# Reading an antibody interface on a DUF7344 domain

The surface this antibody Fv covers is a short loop, the strands on either side of it and parts of the neighbouring helices. It belongs to a DUF7344 domain-containing protein from Natrialbaceae.

Target sequence: MRRCPIVDRDGVERCTCMVSDVFRLLANDRRRAVVAALEDAENDWRSVDELCKQVGTRTNTSPESAAVELHHIHLPQLEDCGVIEYDAASESVRYYHCELVSKVLTAVETSTTDCRLG

Starting design: VH: QVQLVQSGAEVKKPGSSVKVSCKASGGTFSNLIIHWVRQAPGQGLEWIGRINLSLGTTNYNQKFKGRATITADKSTSTAYMELSSLRSEDTAVYYCARYGNPFEGGQDYWGQGTLVTVSS VL: QIQLTQSPSSLSASVGDRVTITCSASSSVSYIYWYQQKPGKAPKAWIYYTSNLQSGVPSRFSGSGSGTDYTLTISSLQPEDFATYYCQQATYDDFTFGGGTKVEIK

Folding the sequences together gives this model.
Amino acid sequence: MRRCPIVDRDGVERCTCMVSDVFRLLANDRRRAVVAALEDAENDWRSVDELCKQVGTRTNTSPESAAVELHHIHLPQLEDCGVIEYDAASESVRYYHCELVSKVLTAVETSTTDCRLG
Amino acid sequence: QVQLVQSGAEVKKPGSSVKVSCKASGGTFSNLIIHWVRQAPGQGLEWIGRINLSLGTTNYNQKFKGRATITADKSTSTAYMELSSLRSEDTAVYYCARYGNPFEGGQDYWGQGTLVTVSS
Amino acid sequence: QIQLTQSPSSLSASVGDRVTITCSASSSVSYIYWYQQKPGKAPKAWIYYTSNLQSGVPSRFSGSGSGTDYTLTISSLQPEDFATYYCQQATYDDFTFGGGTKVEIK
Repeated sequence: MRRCPIVDRDGVERCTCMVSDVFRLLANDRRRAVVAALEDAENDWRSVDELCKQVGTRTNTSPESAAVELHHIHLPQLEDCGVIEYDAASESVRYYHCELVSKVLTAVETSTTDCRLG
Repeated sequence: QVQLVQSGAEVKKPGSSVKVSCKASGGTFSNLIIHWVRQAPGQGLEWIGRINLSLGTTNYNQKFKGRATITADKSTSTAYMELSSLRSEDTAVYYCARYGNPFEGGQDYWGQGTLVTVSS
Repeated sequence: QIQLTQSPSSLSASVGDRVTITCSASSSVSYIYWYQQKPGKAPKAWIYYTSNLQSGVPSRFSGSGSGTDYTLTISSLQPEDFATYYCQQATYDDFTFGGGTKVEIK
């Protein structure tokens, strides 16, 4: 089975997530916005407050609605794949870079456009 | 530096309510999550709930749902915990706390504690 | 709600002893936090994500475990380590402490 290498907290590449899980993870528009916000961070971590703000901007949703979905749906799935660690007490997220994730996001951004409804 | 200053000790009768305040200072509010934890004399720690001061969202320990209400006043950077229908077993030191962000080596900040005594 | 059972509830030990404290969860959790509390003081964060020491925590402390069974170990007990230790599990909406383990001077 093919796996996506992730650089762990010690700087060591690990083969921790499966390719099919990465695609399943990235099939959701709002989850892609979360990952894009984490990719843009200057350091390896970001608060949920900052994520909600950026997801809201990227998806045109309220920060409060984004927070509920983030906590109950997106963060658990990202953590299961090994892409993040989540500290519930401080609501802080540490991001672990995966090259496949980055390239899929870039491909989506460079190969698609927003679609107007109506 | 975040500092948490709590309101003073209270003596209450069974069946009444208490509202404890926790004023946060020295930090930004966009990232401030305030937890409430209590400790009865000689007993362990018990989580009551939390509030995100920026978003106003709350979560409660199921044990305290219906009795605990956690609120905030953003203009004064103050969180509140109100506990209703008090019983003698609610006698405890009530703490507010901000847990540190472990990803940047952050430290916890705890209020000094508020003793609430429930007696007839 | 996930219940955490700490064992032992108390222990007596001498300086230099190896001490092991256990924390058992009623159902599987992803990680455990540990706190140290001294009498009359608020608790202090000690270990996060099962095995990572908080800043300033001596290397004689270690944490391990997975699933339902977690441990805190002190390899060589020092005078400043006599305290009560609590485990905690945390999710977004469910934070549970263990009952505590008091480490006393023999």

Structures and outcomes alike are computed, not measured, with each effect drawn from comparing predicted interfaces. Binder residues are marked VH or VL, and unmarked ones are the target's. Numbering runs sequentially along each chain.

## 1. VH p.Leu32Pro

Would a design with VH p.Leu32Pro outcompete the start for the target? Yes, it is predicted to. In CDR-H1, the leucine has no lasting contact, whereas the proline grazes Asp49, and neighbouring VH Asn31 now rests against Ser90. Proline restricts the backbone, so it may hold this loop in a useful shape. The swap is kept.

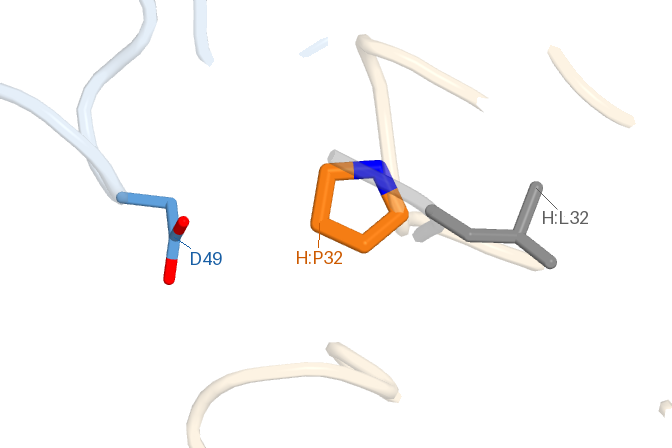
VH p.Leu32Pro beside Asp49, with the old side chain gray, the new one orange and the target's residues blue. The close-ups each come from a single predicted structure, whose polar contacts are dashed; the text goes by what most predictions agree on, which may be fewer bonds.

## 2. VH p.Phe103Thr

What does VH p.Phe103Thr do to binding strength? Predicted strength falls sharply, and the swap is dropped. This CDR-H3 phenylalanine lies across Trp45, Glu85, Asp87, Ser92, Val93 and Arg94. With threonine, the binder cannot be placed reliably. A small polar side chain probably cannot cover these strands as a broad ring does.

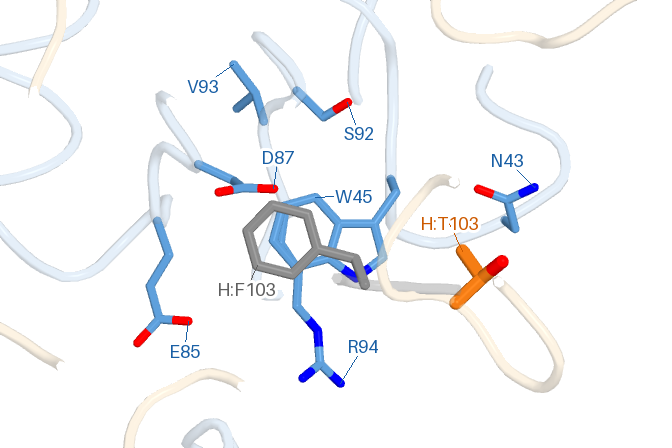
VH p.Phe103Thr with target residues including Trp45, Glu85, Asp87 and Arg94.

## 3. VL p.Tyr31Arg and VL p.Phe95Leu

Should the pairing of VL p.Tyr31Arg and VL p.Phe95Leu be avoided? No, it boosts predicted binding, and both carry forward. In CDR-L1, the tyrosine hydrogen-bonds to the backbone of Tyr86 and Ala88. Arginine keeps the Tyr86 bond and adds a salt bridge to Glu79. In CDR-L3, the phenylalanine sits against Ala88 and Ala89, while leucine only brushes Ala89.

Elsewhere, VH Asn101 leaves Ser92, and VL Tyr49 loses its bond to the Tyr86 backbone. A positive charge plausibly suits this acidic patch, but neither swap can be credited alone.

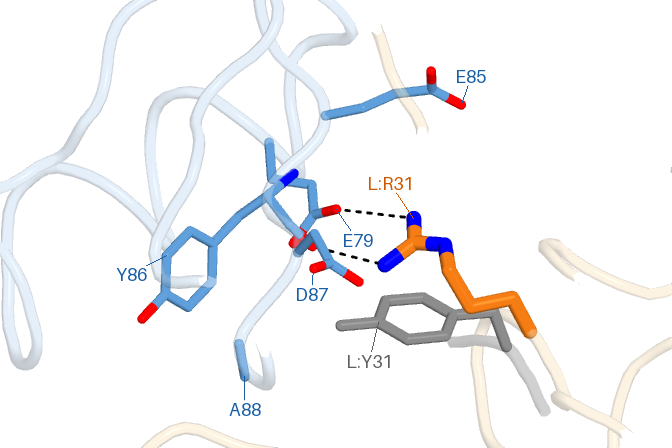
VL p.Tyr31Arg with Glu79, Glu85, Tyr86, Asp87 and Ala88.

## 4. VL p.Asp93Thr

Does VL p.Asp93Thr improve, impair or maintain binding? It is expected to maintain it. The CDR-L3 aspartate has no steady partner here, and threonine merely skims His72, so little changes at the interface. The aspartate stays.

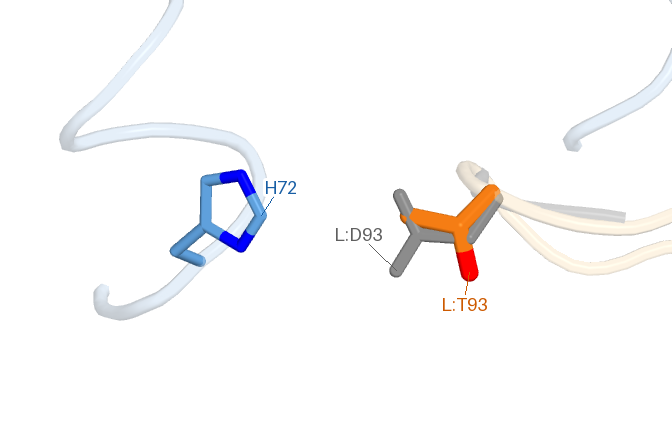
VL p.Asp93Thr beside His72.

## 5. VH p.Ile33Phe and VH p.Gly100Ser

Is binding stronger or weaker with VH p.Ile33Phe and VH p.Gly100Ser? Far weaker, as modelled, so neither is kept. The CDR-H1 isoleucine nestles against Ser90 and Glu91, and the CDR-H3 glycine lightly touches Asp87 and Ser90. The new design has no dependable pose. Both swaps add bulk near the target's loop, and either might crowd it.

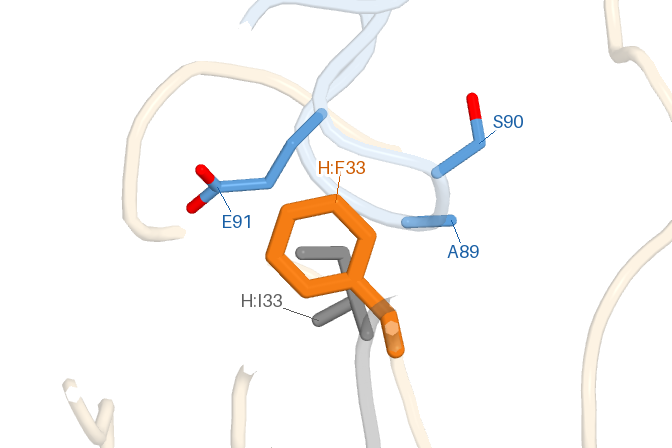
VH p.Ile33Phe with Ala89, Ser90 and Glu91.

## 6. VH p.Ile33Lys and VL p.Asp93His

Would a design with VH p.Ile33Lys and VL p.Asp93His outcompete the best design so far? No, it is predicted to lose badly and is set aside. Lysine might seem a natural partner for Glu91, yet no trustworthy pose emerges. Losing the isoleucine's fit against Ser90 and Glu91 is a plausible cause, since the aspartate has no steady contact to lose, though histidine could also interfere.

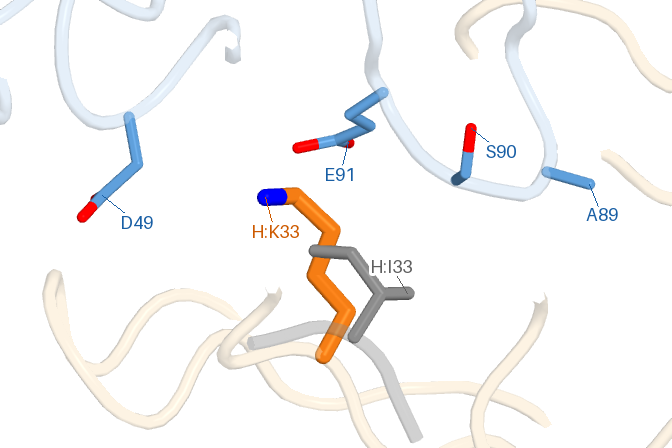
VH p.Ile33Lys with Asp49, Ala89, Ser90 and Glu91.

## 7. VH p.Phe103Val

How does VH p.Phe103Val affect binding strength? Computed strength drops steeply, so phenylalanine stays. Of the patch the ring covers, valine reaches only Trp45. VL Tyr49 also comes against Trp45, and VH Ser54 loses a hydrogen bond to Lys53. Since nonpolar valine and polar threonine both fare poorly, the ring's size and shape seem to matter beyond hydrophobicity alone.

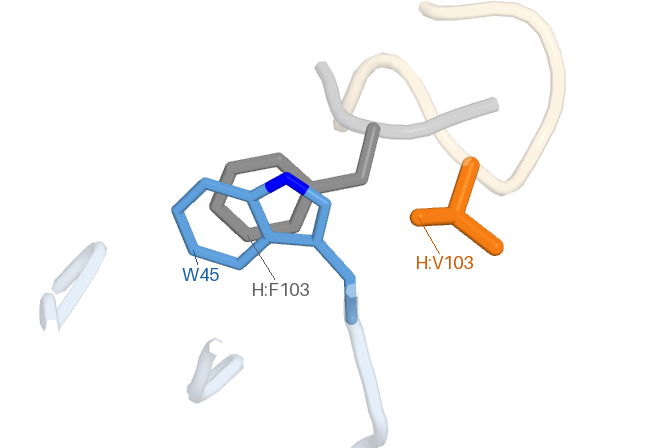
VH p.Phe103Val beside Trp45, with the old binder laid onto the new pose.

## 8. VH p.Arg50Glu and VL p.Thr91Tyr

Should the pairing of VH p.Arg50Glu and VL p.Thr91Tyr be avoided? Yes, predicted binding falls a long way, and both are discarded. The CDR-H2 arginine forms a salt bridge with Glu91, and the CDR-L3 threonine just reaches Ala88. After the swaps, the binder's placement is uncertain. Glutamate may repel Glu91 and tyrosine may crowd Ala88, but their effects cannot be separated.

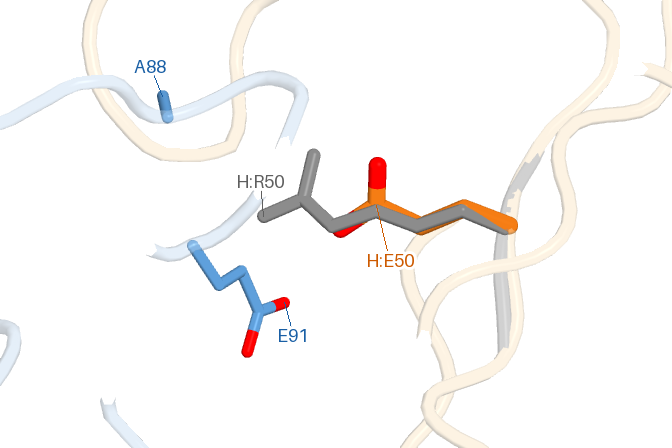
VH p.Arg50Glu with Ala88 and Glu91, the variant laid onto the earlier design's pose.

## 9. VH p.Asn59Thr

Does VH p.Asn59Thr improve, impair or maintain binding? It is expected to improve it, and the swap is kept. In CDR-H2, the asparagine grazes Glu91, while threonine has no lasting contact, so local contacts do not explain the gain.

Farther away, VL Tyr92 leaves His72 to lie against Leu75 and Pro76, hydrogen-bonding to the Leu75 backbone. VH Ser54 loses its bond to Lys53. The binder may be settling a little differently against the helices.

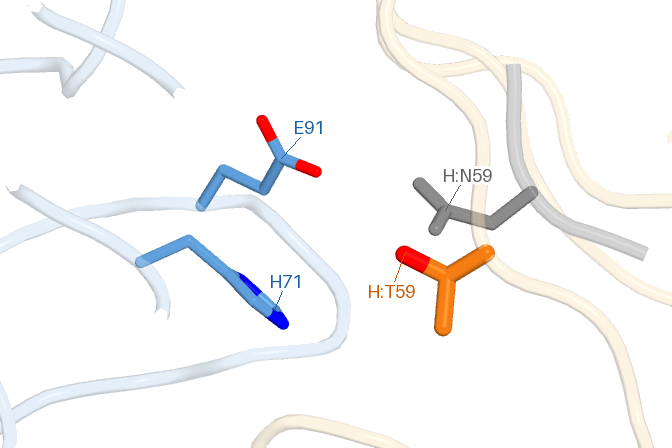
VH p.Asn59Thr with His71 and Glu91.

## 10. VH p.Ile33Gln

Is binding stronger or weaker with VH p.Ile33Gln? Weaker, by prediction, so isoleucine remains. Glutamine still rests on Ser90 and adds hydrogen bonds to the backbone of Ala89 and Ser90, but gives up the packing against Glu91. Burying a polar group costs it bonds to water, which the new ones may not repay.

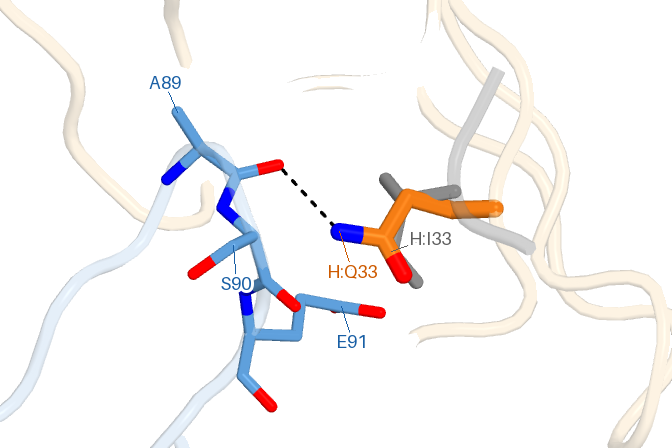
VH p.Ile33Gln with Ala89, Ser90 and Glu91.

## 11. VL p.Tyr33Gly

Would a design with VL p.Tyr33Gly outcompete the best design so far? No, it is predicted to lose, and tyrosine stays. This CDR-L1 side chain hydrogen-bonds to Asp87, whereas glycine makes no steady contact. VH Arg50 also loses its packing against Glu91, VL Tyr49 its packing against Glu85, and VL Tyr92 its bond to Leu75. The missing ring may therefore help brace the wider interface.

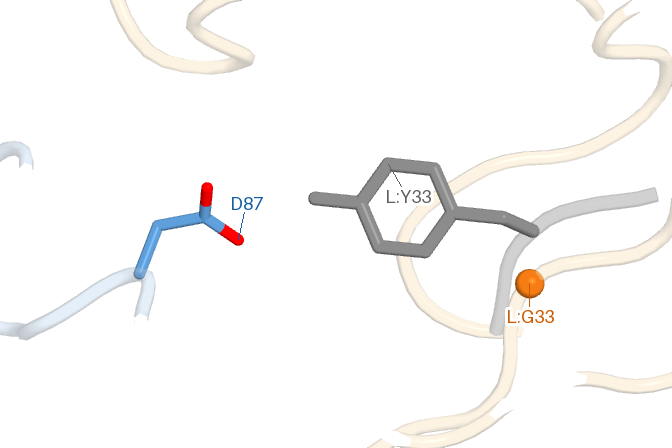
VL p.Tyr33Gly beside Asp87.

## 12. VH p.Ser54Arg

What is the impact of VH p.Ser54Arg on binding strength? Modelled strength decreases greatly, and the swap is dropped. The CDR-H2 serine tucks against Asp49. Arginine does not pair with that acid: the pose shifts, leaving it faintly touching Glu39 and His97. Packing is lost between VH Ile33 and Ser90, VH Arg50 and Glu91, and VH Leu55 and Cys52. The long side chain probably lacks room.

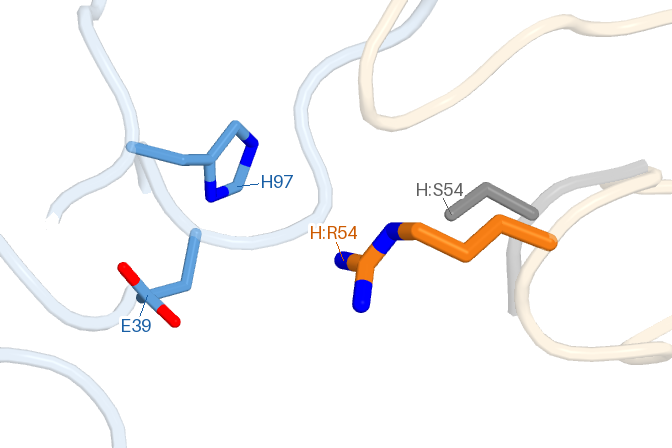
VH p.Ser54Arg with Glu39 and His97, the old binder laid onto the new pose.

## 13. VH p.Tyr99Ile

Should VH p.Tyr99Ile be avoided? Not necessarily, as predicted binding is about the same. Either side chain at this CDR-H3 position leans on Ala89, suggesting that a nonpolar surface suffices, although VL Tyr92 loses its bond to the Leu75 backbone. The swap is not carried forward.

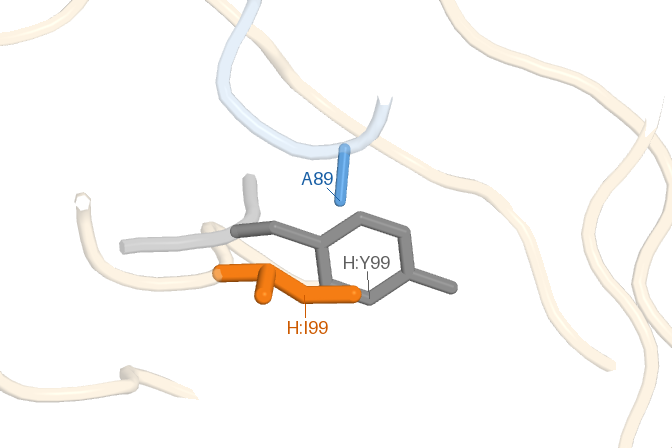
VH p.Tyr99Ile beside Ala89.

## 14. VH p.Ile33Phe

Does VH p.Ile33Phe alone improve, impair or maintain binding? It is expected to impair it severely and is not kept. The isoleucine's fit against Ser90 and Glu91 gives way to an unreliable pose, perhaps because the ring is too bulky. This swap could thus account for design 5, leaving the effect of VH p.Gly100Ser unknown.

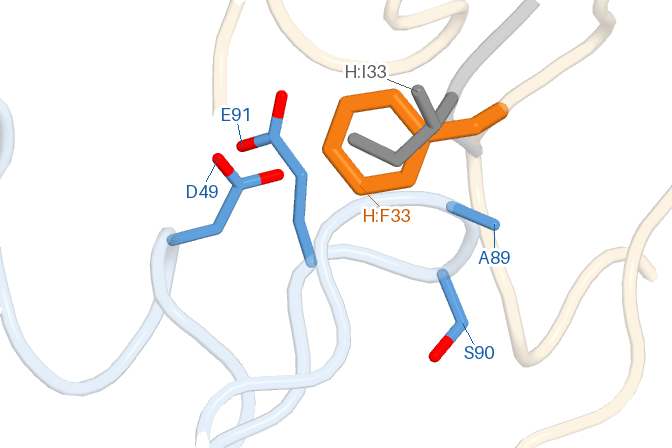
VH p.Ile33Phe with Asp49, Ala89, Ser90 and Glu91.

## What this target wants

Design 9 is the best overall, combining VH p.Leu32Pro, VH p.Asn59Thr, VL p.Tyr31Arg and VL p.Phe95Leu. It is predicted to bind far better than the start, with moderate confidence in its modelled interface.

Final design: VH: QVQLVQSGAEVKKPGSSVKVSCKASGGTFSNPIIHWVRQAPGQGLEWIGRINLSLGTTTYNQKFKGRATITADKSTSTAYMELSSLRSEDTAVYYCARYGNPFEGGQDYWGQGTLVTVSS VL: QIQLTQSPSSLSASVGDRVTITCSASSSVSRIYWYQQKPGKAPKAWIYYTSNLQSGVPSRFSGSGSGTDYTLTISSLQPEDFATYYCQQATYDDLTFGGGTKVEIK

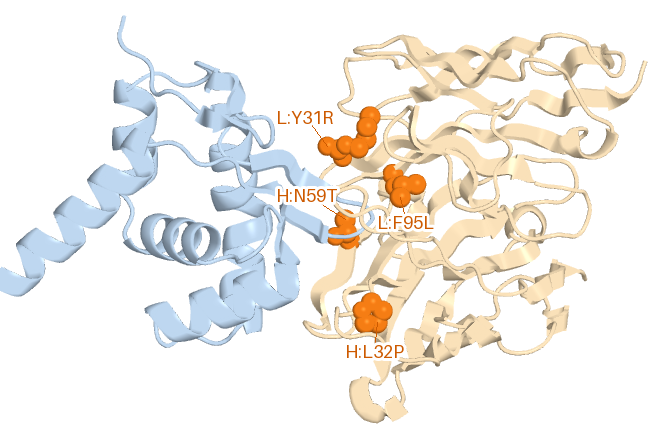
The whole final complex, target pale blue and binder pale orange, with side chains that differ from the start as orange spheres.

The predictions favor a broad aromatic ring at VH 103, covering Trp45 and the adjacent strands, and a compact nonpolar isoleucine at VH 33, against Ser90 and Glu91. Ala89 is held by VH His35 and by either tyrosine or isoleucine at VH 99.

The favored design meets the target's acids with positive charges and hydrogen-bond donors. VH Arg50 pairs with Glu91, VL Tyr33 bonds to Asp87, and VL Arg31 now bridges to Glu85 and Asp87. VL Tyr92 lies along the helical surface from His71 to Glu79. Proline at VH 32 and threonine at VH 59 appear to help indirectly.

The predictions argue against shrinking VH Phe103 or VL Tyr33, putting bulky or polar side chains at VH 33, or replacing the small VH Ser54 with arginine. An acid at VH 50 is also suspect, though it appears only alongside another swap.